# Swapping residues in a minibinder against ribosomal protein bS6

The target is the small ribosomal subunit protein bS6 from Xanthomonadaceae.

Target sequence: MRHYEVVFLVHPDQSEQVPAMIERYKALVENGGGKIHRLEDWGRRQLAYPINNLVKAHYALMNIEAEQSVLNELVEAFRFNDAVLRHLEIRRDGPETEQSLIMKNKDEKGDKPERSDRRRRDDESDSAVGTADSDAAEAA

Starting binder: GVYRLIEEFARELLREFGRRRRLRPSDIFILFFDPEEAARVMSKRPRLRRLREALLRFGDFDERMERVRRIVEIYEELYRRQ

Every structure and binding outcome here is computed rather than measured.

## D to L at position 27, L to F at position 56

Binder D27, in helix 2, lies against target L101 and hydrogen-bonds to its backbone, while binder L56, in helix 4, only grazes target A48. Together, these swaps are predicted to be detrimental to binding, so the starting binder remains the parent, the best design so far.

F56 reaches target Y49, but L27 finds no stable partner and the binder shifts. Leucine's side chain cannot hydrogen-bond, which may be the cost, though the swaps are not separated here.

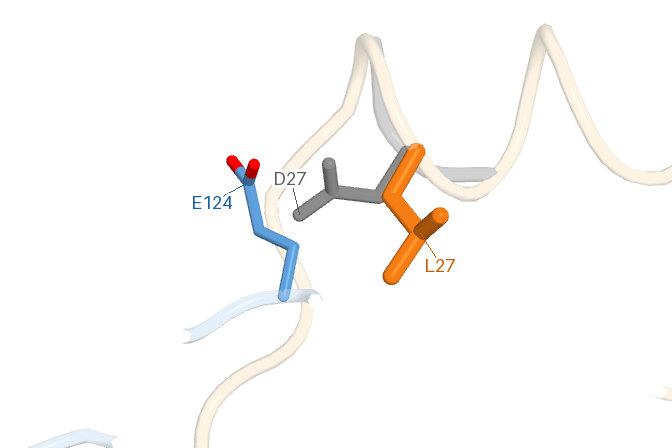
D to L at position 27 near target E124, with the old binder laid onto the new pose, the old side chain gray, the new one orange and target residues blue. These views use one predicted model apiece and draw its polar contacts as dashes; the discussion ignores those that don't recur across predictions.

## R to V at positions 21 and 52

Binder R21, in a loop, brushes target L101, and binder R52, in helix 4, brushes target A48. In terms of predicted binding, the pair is a large step backward from the parent.

V21 settles against L101, and V52 makes no lasting contact. The contacts don't explain the loss, though valine's poor fit in helices might contribute.

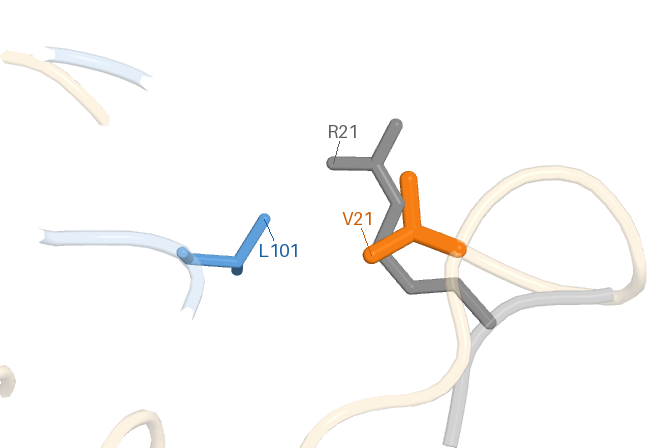
R to V at position 21, with target L101.

## R to H at position 24, L to I at position 31

The binder's loop residue R24 forms salt bridges with target E96 and E98 but also sits near the like-charged target R92. Binder L31, in helix 2, rests on target L101. For this pair, predicted binding is higher, and the design becomes the parent.

H24 hydrogen-bonds to target R38 and E96, while I31 only skims L101. A mostly neutral histidine plausibly suits this patch of mixed charge better, although neither swap can claim the gain alone.

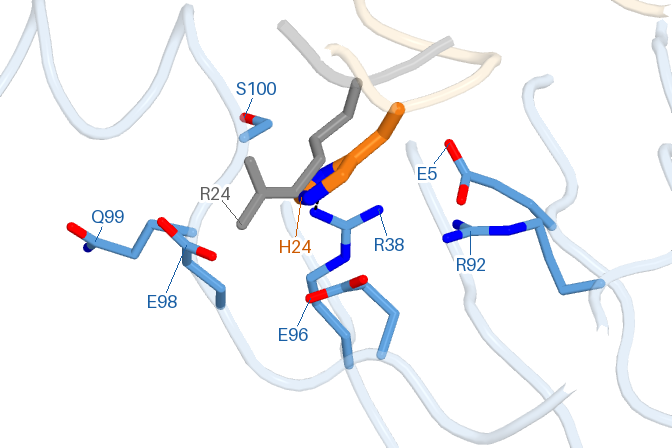
R to H at position 24, with target R38, R92, E96 and E98 among the residues drawn.

## F to R at position 33

Binder F33, at the end of helix 2, shares a backbone hydrogen bond with target A48. Given arginine here, predicted binding drops sharply.

No reliable pose emerges. Arginine has the same backbone groups, so the ring probably matters, perhaps by holding that backbone in position.

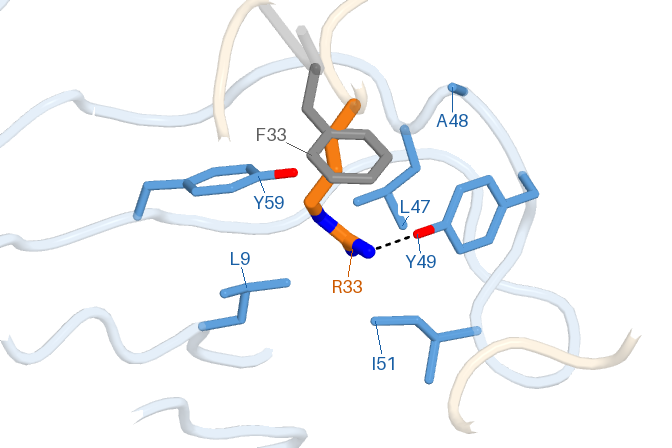
F to R at position 33, with target L9, L47, A48, Y49, I51 and Y59.

## R to F at position 69

Binder R69, in helix 5, leans on target L88. When it comes to this swap, modelled binding gets much worse.

The complex cannot be placed with confidence. A ring might seem a natural partner for leucine, but the site may need arginine's flexibility or polar tip.

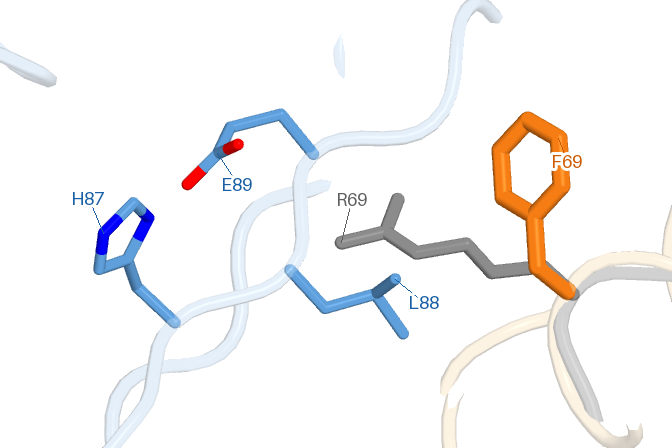
R to F at position 69, the variant laid onto the parent's pose, with target H87, L88 and E89.

## D to A at position 34, P to A at position 35

The binder's loop residue D34 makes a salt bridge with target R45, and binder P35, opening helix 3, sits against target Q46, L47 and A48. The double-alanine variant's predicted affinity falls steeply.

There is no trustworthy pose to inspect. Losing the charge that pairs with R45 is a plausible cause, but the two swaps come together.

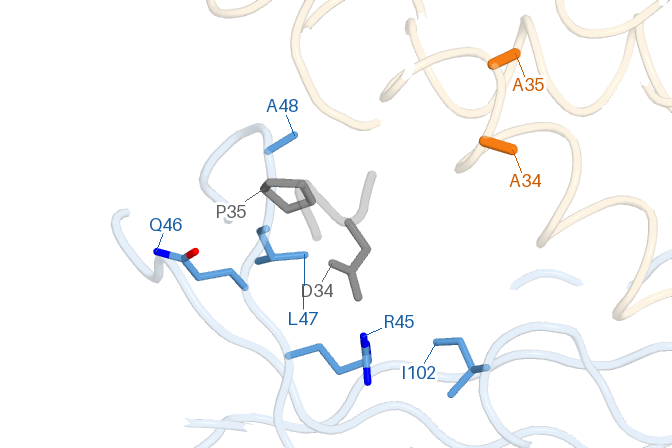
D to A at position 34 and P to A at position 35, the variant laid onto the parent's pose, with target R45 through A48 and I102.

## E to P at position 76

Binder E76, in helix 5, makes only glancing contact with target R92. Applied to this binder, proline is predicted to be strongly detrimental.

P76 has no consistent target contact. Proline lacks the backbone NH a helix needs, so the damage probably lies in helix 5 itself.

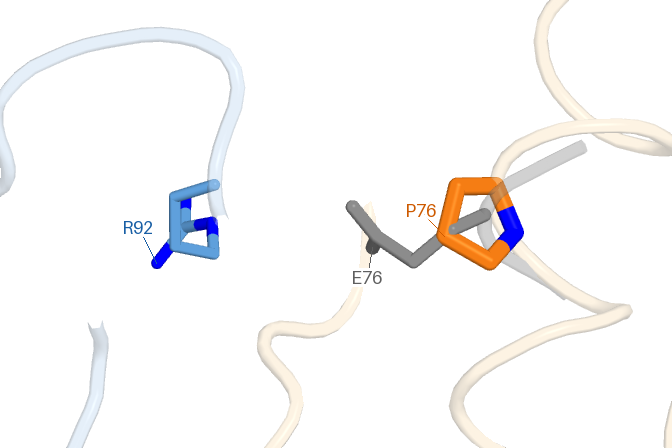
E to P at position 76, with target R92.

## P to S at position 35

Binder P35 nestles against target Q46, L47 and A48. In terms of predicted binding, serine is an improvement, and this design takes over as the parent.

S35 makes a backbone-to-backbone hydrogen bond with Q46 and also bonds to the backbone of L47 and A48. Elsewhere, binder I30 meets target L101, and the backbone of binder F33 bonds to target Y59. Removing proline frees a backbone NH, which likely lets the binder pair with this stretch of target main chain.

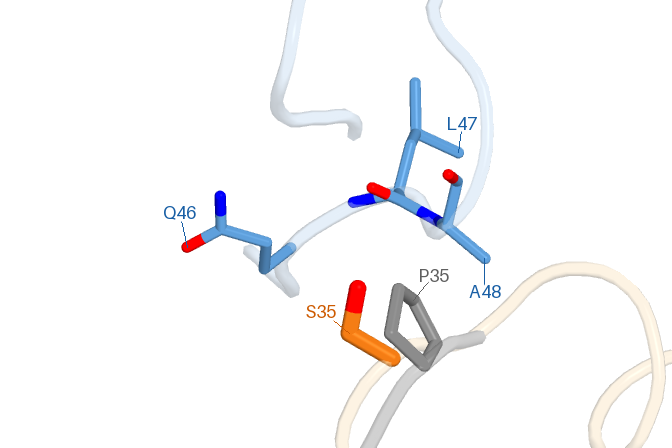
P to S at position 35, the old binder laid onto the new pose, with target Q46, L47 and A48.

## D to G at position 27

Binder D27 still holds the backbone of target L101. For glycine here, computed binding is lower.

G27 only brushes target E5, A139 and A140, the pose moves, and binder H24 loses its bond to target R38. The missing carboxylate is the likely cause, and glycine may also loosen helix 2.

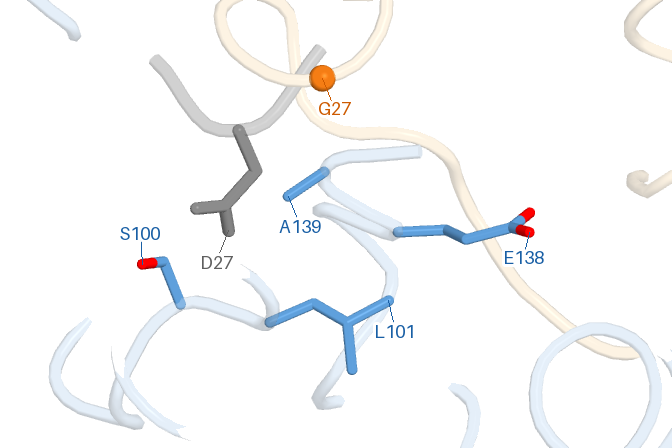
D to G at position 27, with target S100, L101, E138 and A139.

## E to Q at position 36, V to L at position 72

Binder E36, in helix 3, forms salt bridges with target R45 and K109, and binder V72, in helix 5, touches target I90. Given both swaps, predicted binding drops.

Q36 keeps only a hydrogen bond to R45. L72 still meets I90, but binder M65 comes off target L88. Either the lost charge or the added bulk could be responsible.

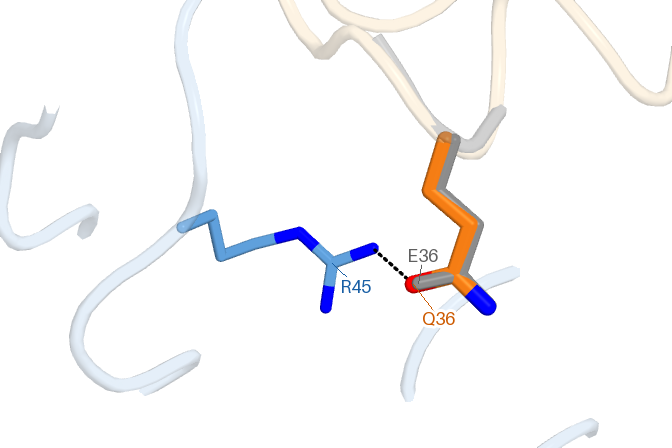
E to Q at position 36, the old binder laid onto the new pose, with target R45.

## D to K at position 27

This swap reverses the charge of binder D27, the partner of target L101. With lysine, expected binding gets much worse.

K27 lies against target E138 instead, the binder shifts, and its H24 lets go of target R38. Leucine, glycine and lysine all lack a side-chain hydrogen-bond acceptor, which suggests that the L101 backbone needs one.

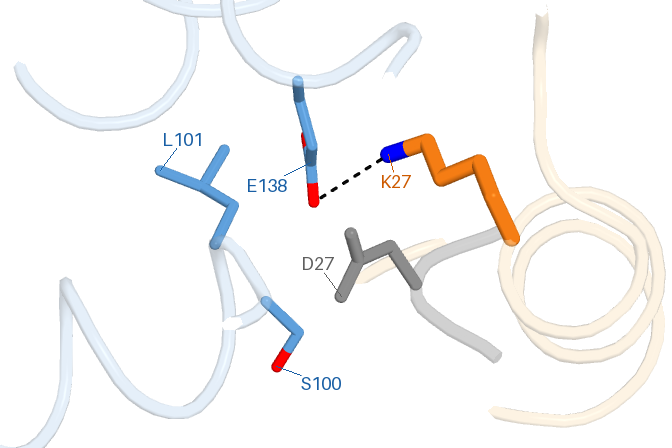
D to K at position 27, with target S100, L101 and E138.

## D to Y at position 62

Binder D62, in helix 5, lies against target R86 in a salt bridge. The tyrosine variant's predicted affinity decreases greatly.

Y62 holds no steady contact, the pose slides, and binder M65 also leaves R86. The charge pair probably helps anchor helix 5, and a neutral ring seems unable to replace it.

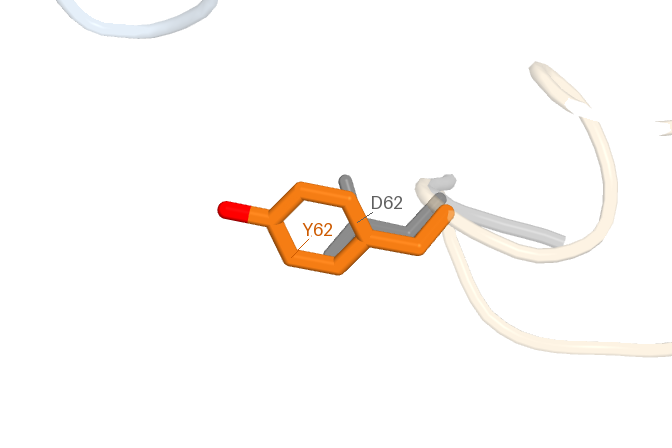
D to Y at position 62, with the old binder laid onto the new pose.

## R to Y at position 22

The binder's loop residue R22 sits close to target R92, positive against positive. Tyrosine here is predicted to be detrimental to binding.

Y22 packs against R92 and hydrogen-bonds to it, which looks attractive. But binder H24 loses its contacts with target R38 and E98, so the local gain may come at a neighbour's expense.

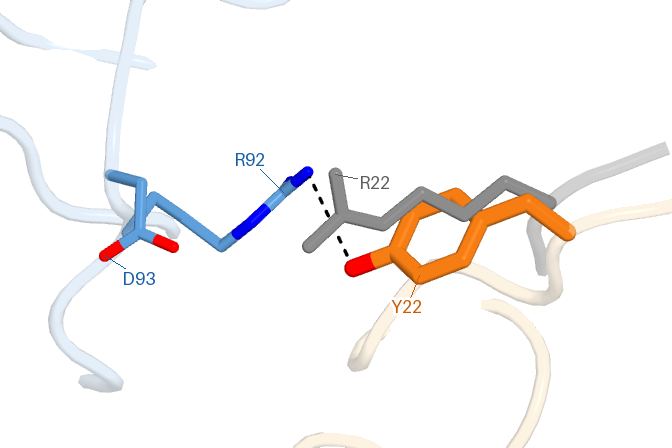
R to Y at position 22, with target R92 and D93.

## S to K at position 35

Binder S35 hydrogen-bonds to the backbone of target Q46, L47 and A48. In terms of predicted binding, lysine is neither a gain nor a loss, and the parent keeps serine.

K35 retains the backbone bond and packing with Q46 but gives up the bonds to L47 and A48. Serine's advantage over proline therefore seems to come more from its backbone than from its hydroxyl.

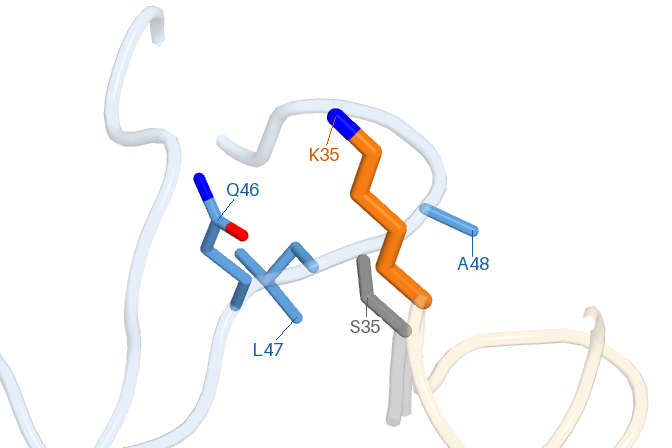
S to K at position 35, with target Q46, L47 and A48.

## F to V at position 29

Binder F29, in helix 2, covers a patch formed by target V7, L9, Y59 and L88. For valine, predicted binding is lower.

V29 just reaches L88 and misses the rest. It is probably too short to fill this hydrophobic site, and a new salt bridge from binder E76 to target R92 does not compensate.

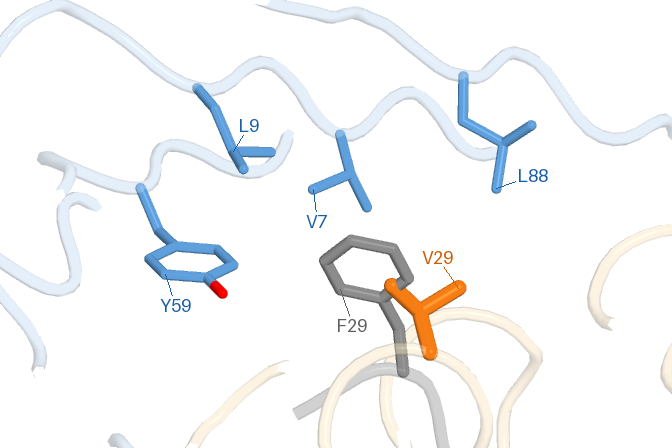
F to V at position 29, with target V7, L9, Y59 and L88.

## S to V at position 35, D to Y at position 62

Binder S35 bonds to the backbone of target Q46 through A48, and binder D62 pairs with target R86. Given both swaps, modelled binding drops a long way.

V35 preserves the backbone bond to Q46, and Y62 rests on R86 without a salt bridge. Tyrosine alone already brings a large predicted loss, so this says little about valine.

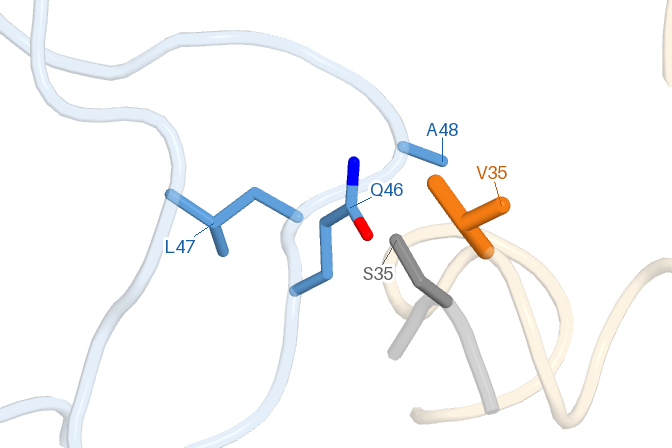
S to V at position 35, with target Q46, L47 and A48.

## D to K at position 27, F to L at position 29

Binder D27 grips the backbone of target L101, and binder F29 spans target V7, L9, Y59 and L88. With this pair, predicted binding gets far worse.

K27 has no settled partner, L29 keeps only V7 and L88, and the pose shifts. Lysine by itself could account for the loss, so the cost of leucine's smaller footprint is unknown.

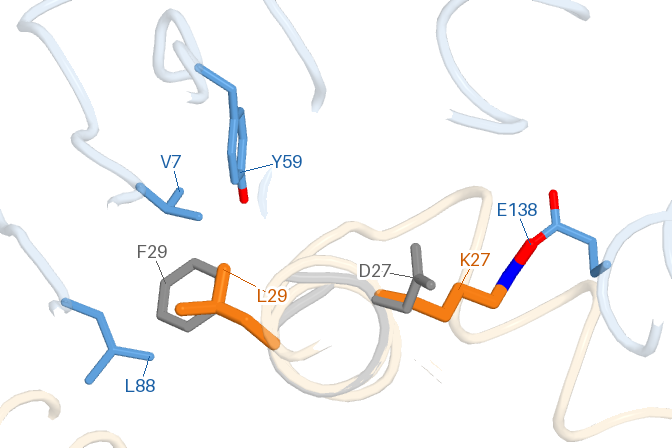
F to L at position 29 and D to K at position 27, the old binder laid onto the new pose, with target V7, Y59, L88 and E138.

## F to L at position 33

The backbone of binder F33 now hydrogen-bonds to both target A48 and Y59. The leucine variant's computed affinity is much reduced.

The binder adopts a different pose, with L33 making no persistent contact. Since neither arginine nor leucine substitutes, the ring's shape seems to matter beyond hydrophobicity alone.

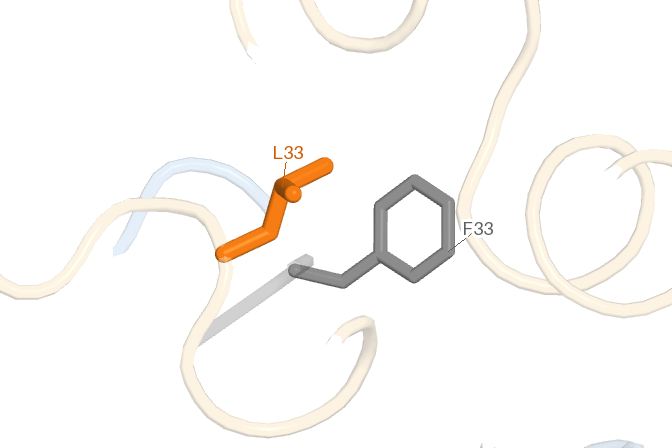
F to L at position 33, with the old binder laid onto the new pose.

## R to W at position 64

Binder R64, in helix 5, lies along target Y49. Tryptophan is predicted to be neutral for binding, and the parent is unchanged.

W64 also lies on Y49, while binder H24 loses its bond to target E96. Either a long chain or a broad ring can apparently cover this tyrosine.

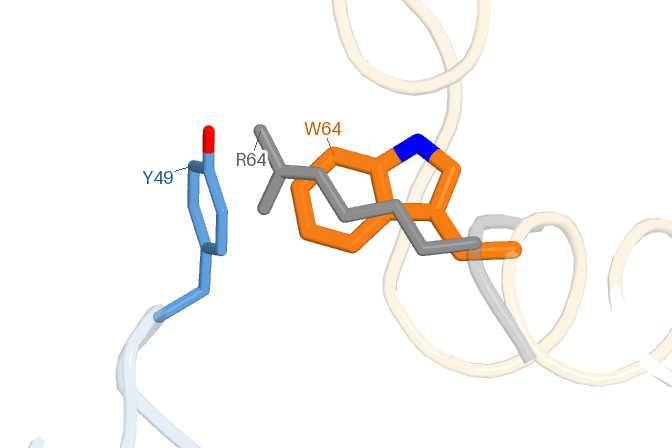
R to W at position 64, with target Y49.

## What the predictions favor against bS6

The best design carries R to H at position 24, L to I at position 31 and P to S at position 35, and is predicted to bind far better than the start.

Final binder: GVYRLIEEFARELLREFGRRRRLHPSDIFIIFFDSEEAARVMSKRPRLRRLREALLRFGDFDERMERVRRIVEIYEELYRRQ

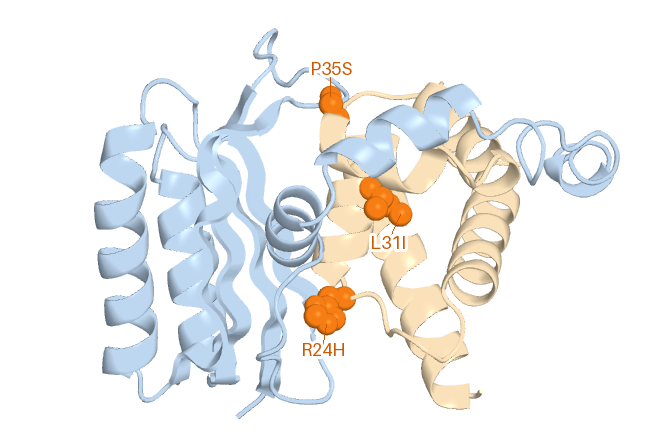
The whole final complex, with the target pale blue, the binder pale orange and the side chains that differ from the start as orange spheres.

The predictions favor phenylalanine at binder position 29, covering target V7, L9, Y59 and L88, and at position 33, whose backbone meets target A48 and Y59. They favor aspartate at binder position 27 for the target L101 backbone and at position 62 for target R86. Binder D34 and E36, facing target R45, and histidine at position 24, by target R38 and E96, also look worth keeping, though that evidence comes from paired swaps.

Binder position 35 seems mainly to need a backbone free to bond with target Q46, and position 64 accepts arginine or tryptophan. The predictions argue against shrinking the phenylalanines, removing the acidic anchors, placing proline in helix 5, and trading binder R22 or R69 for a ring, even where the new contact looks appealing.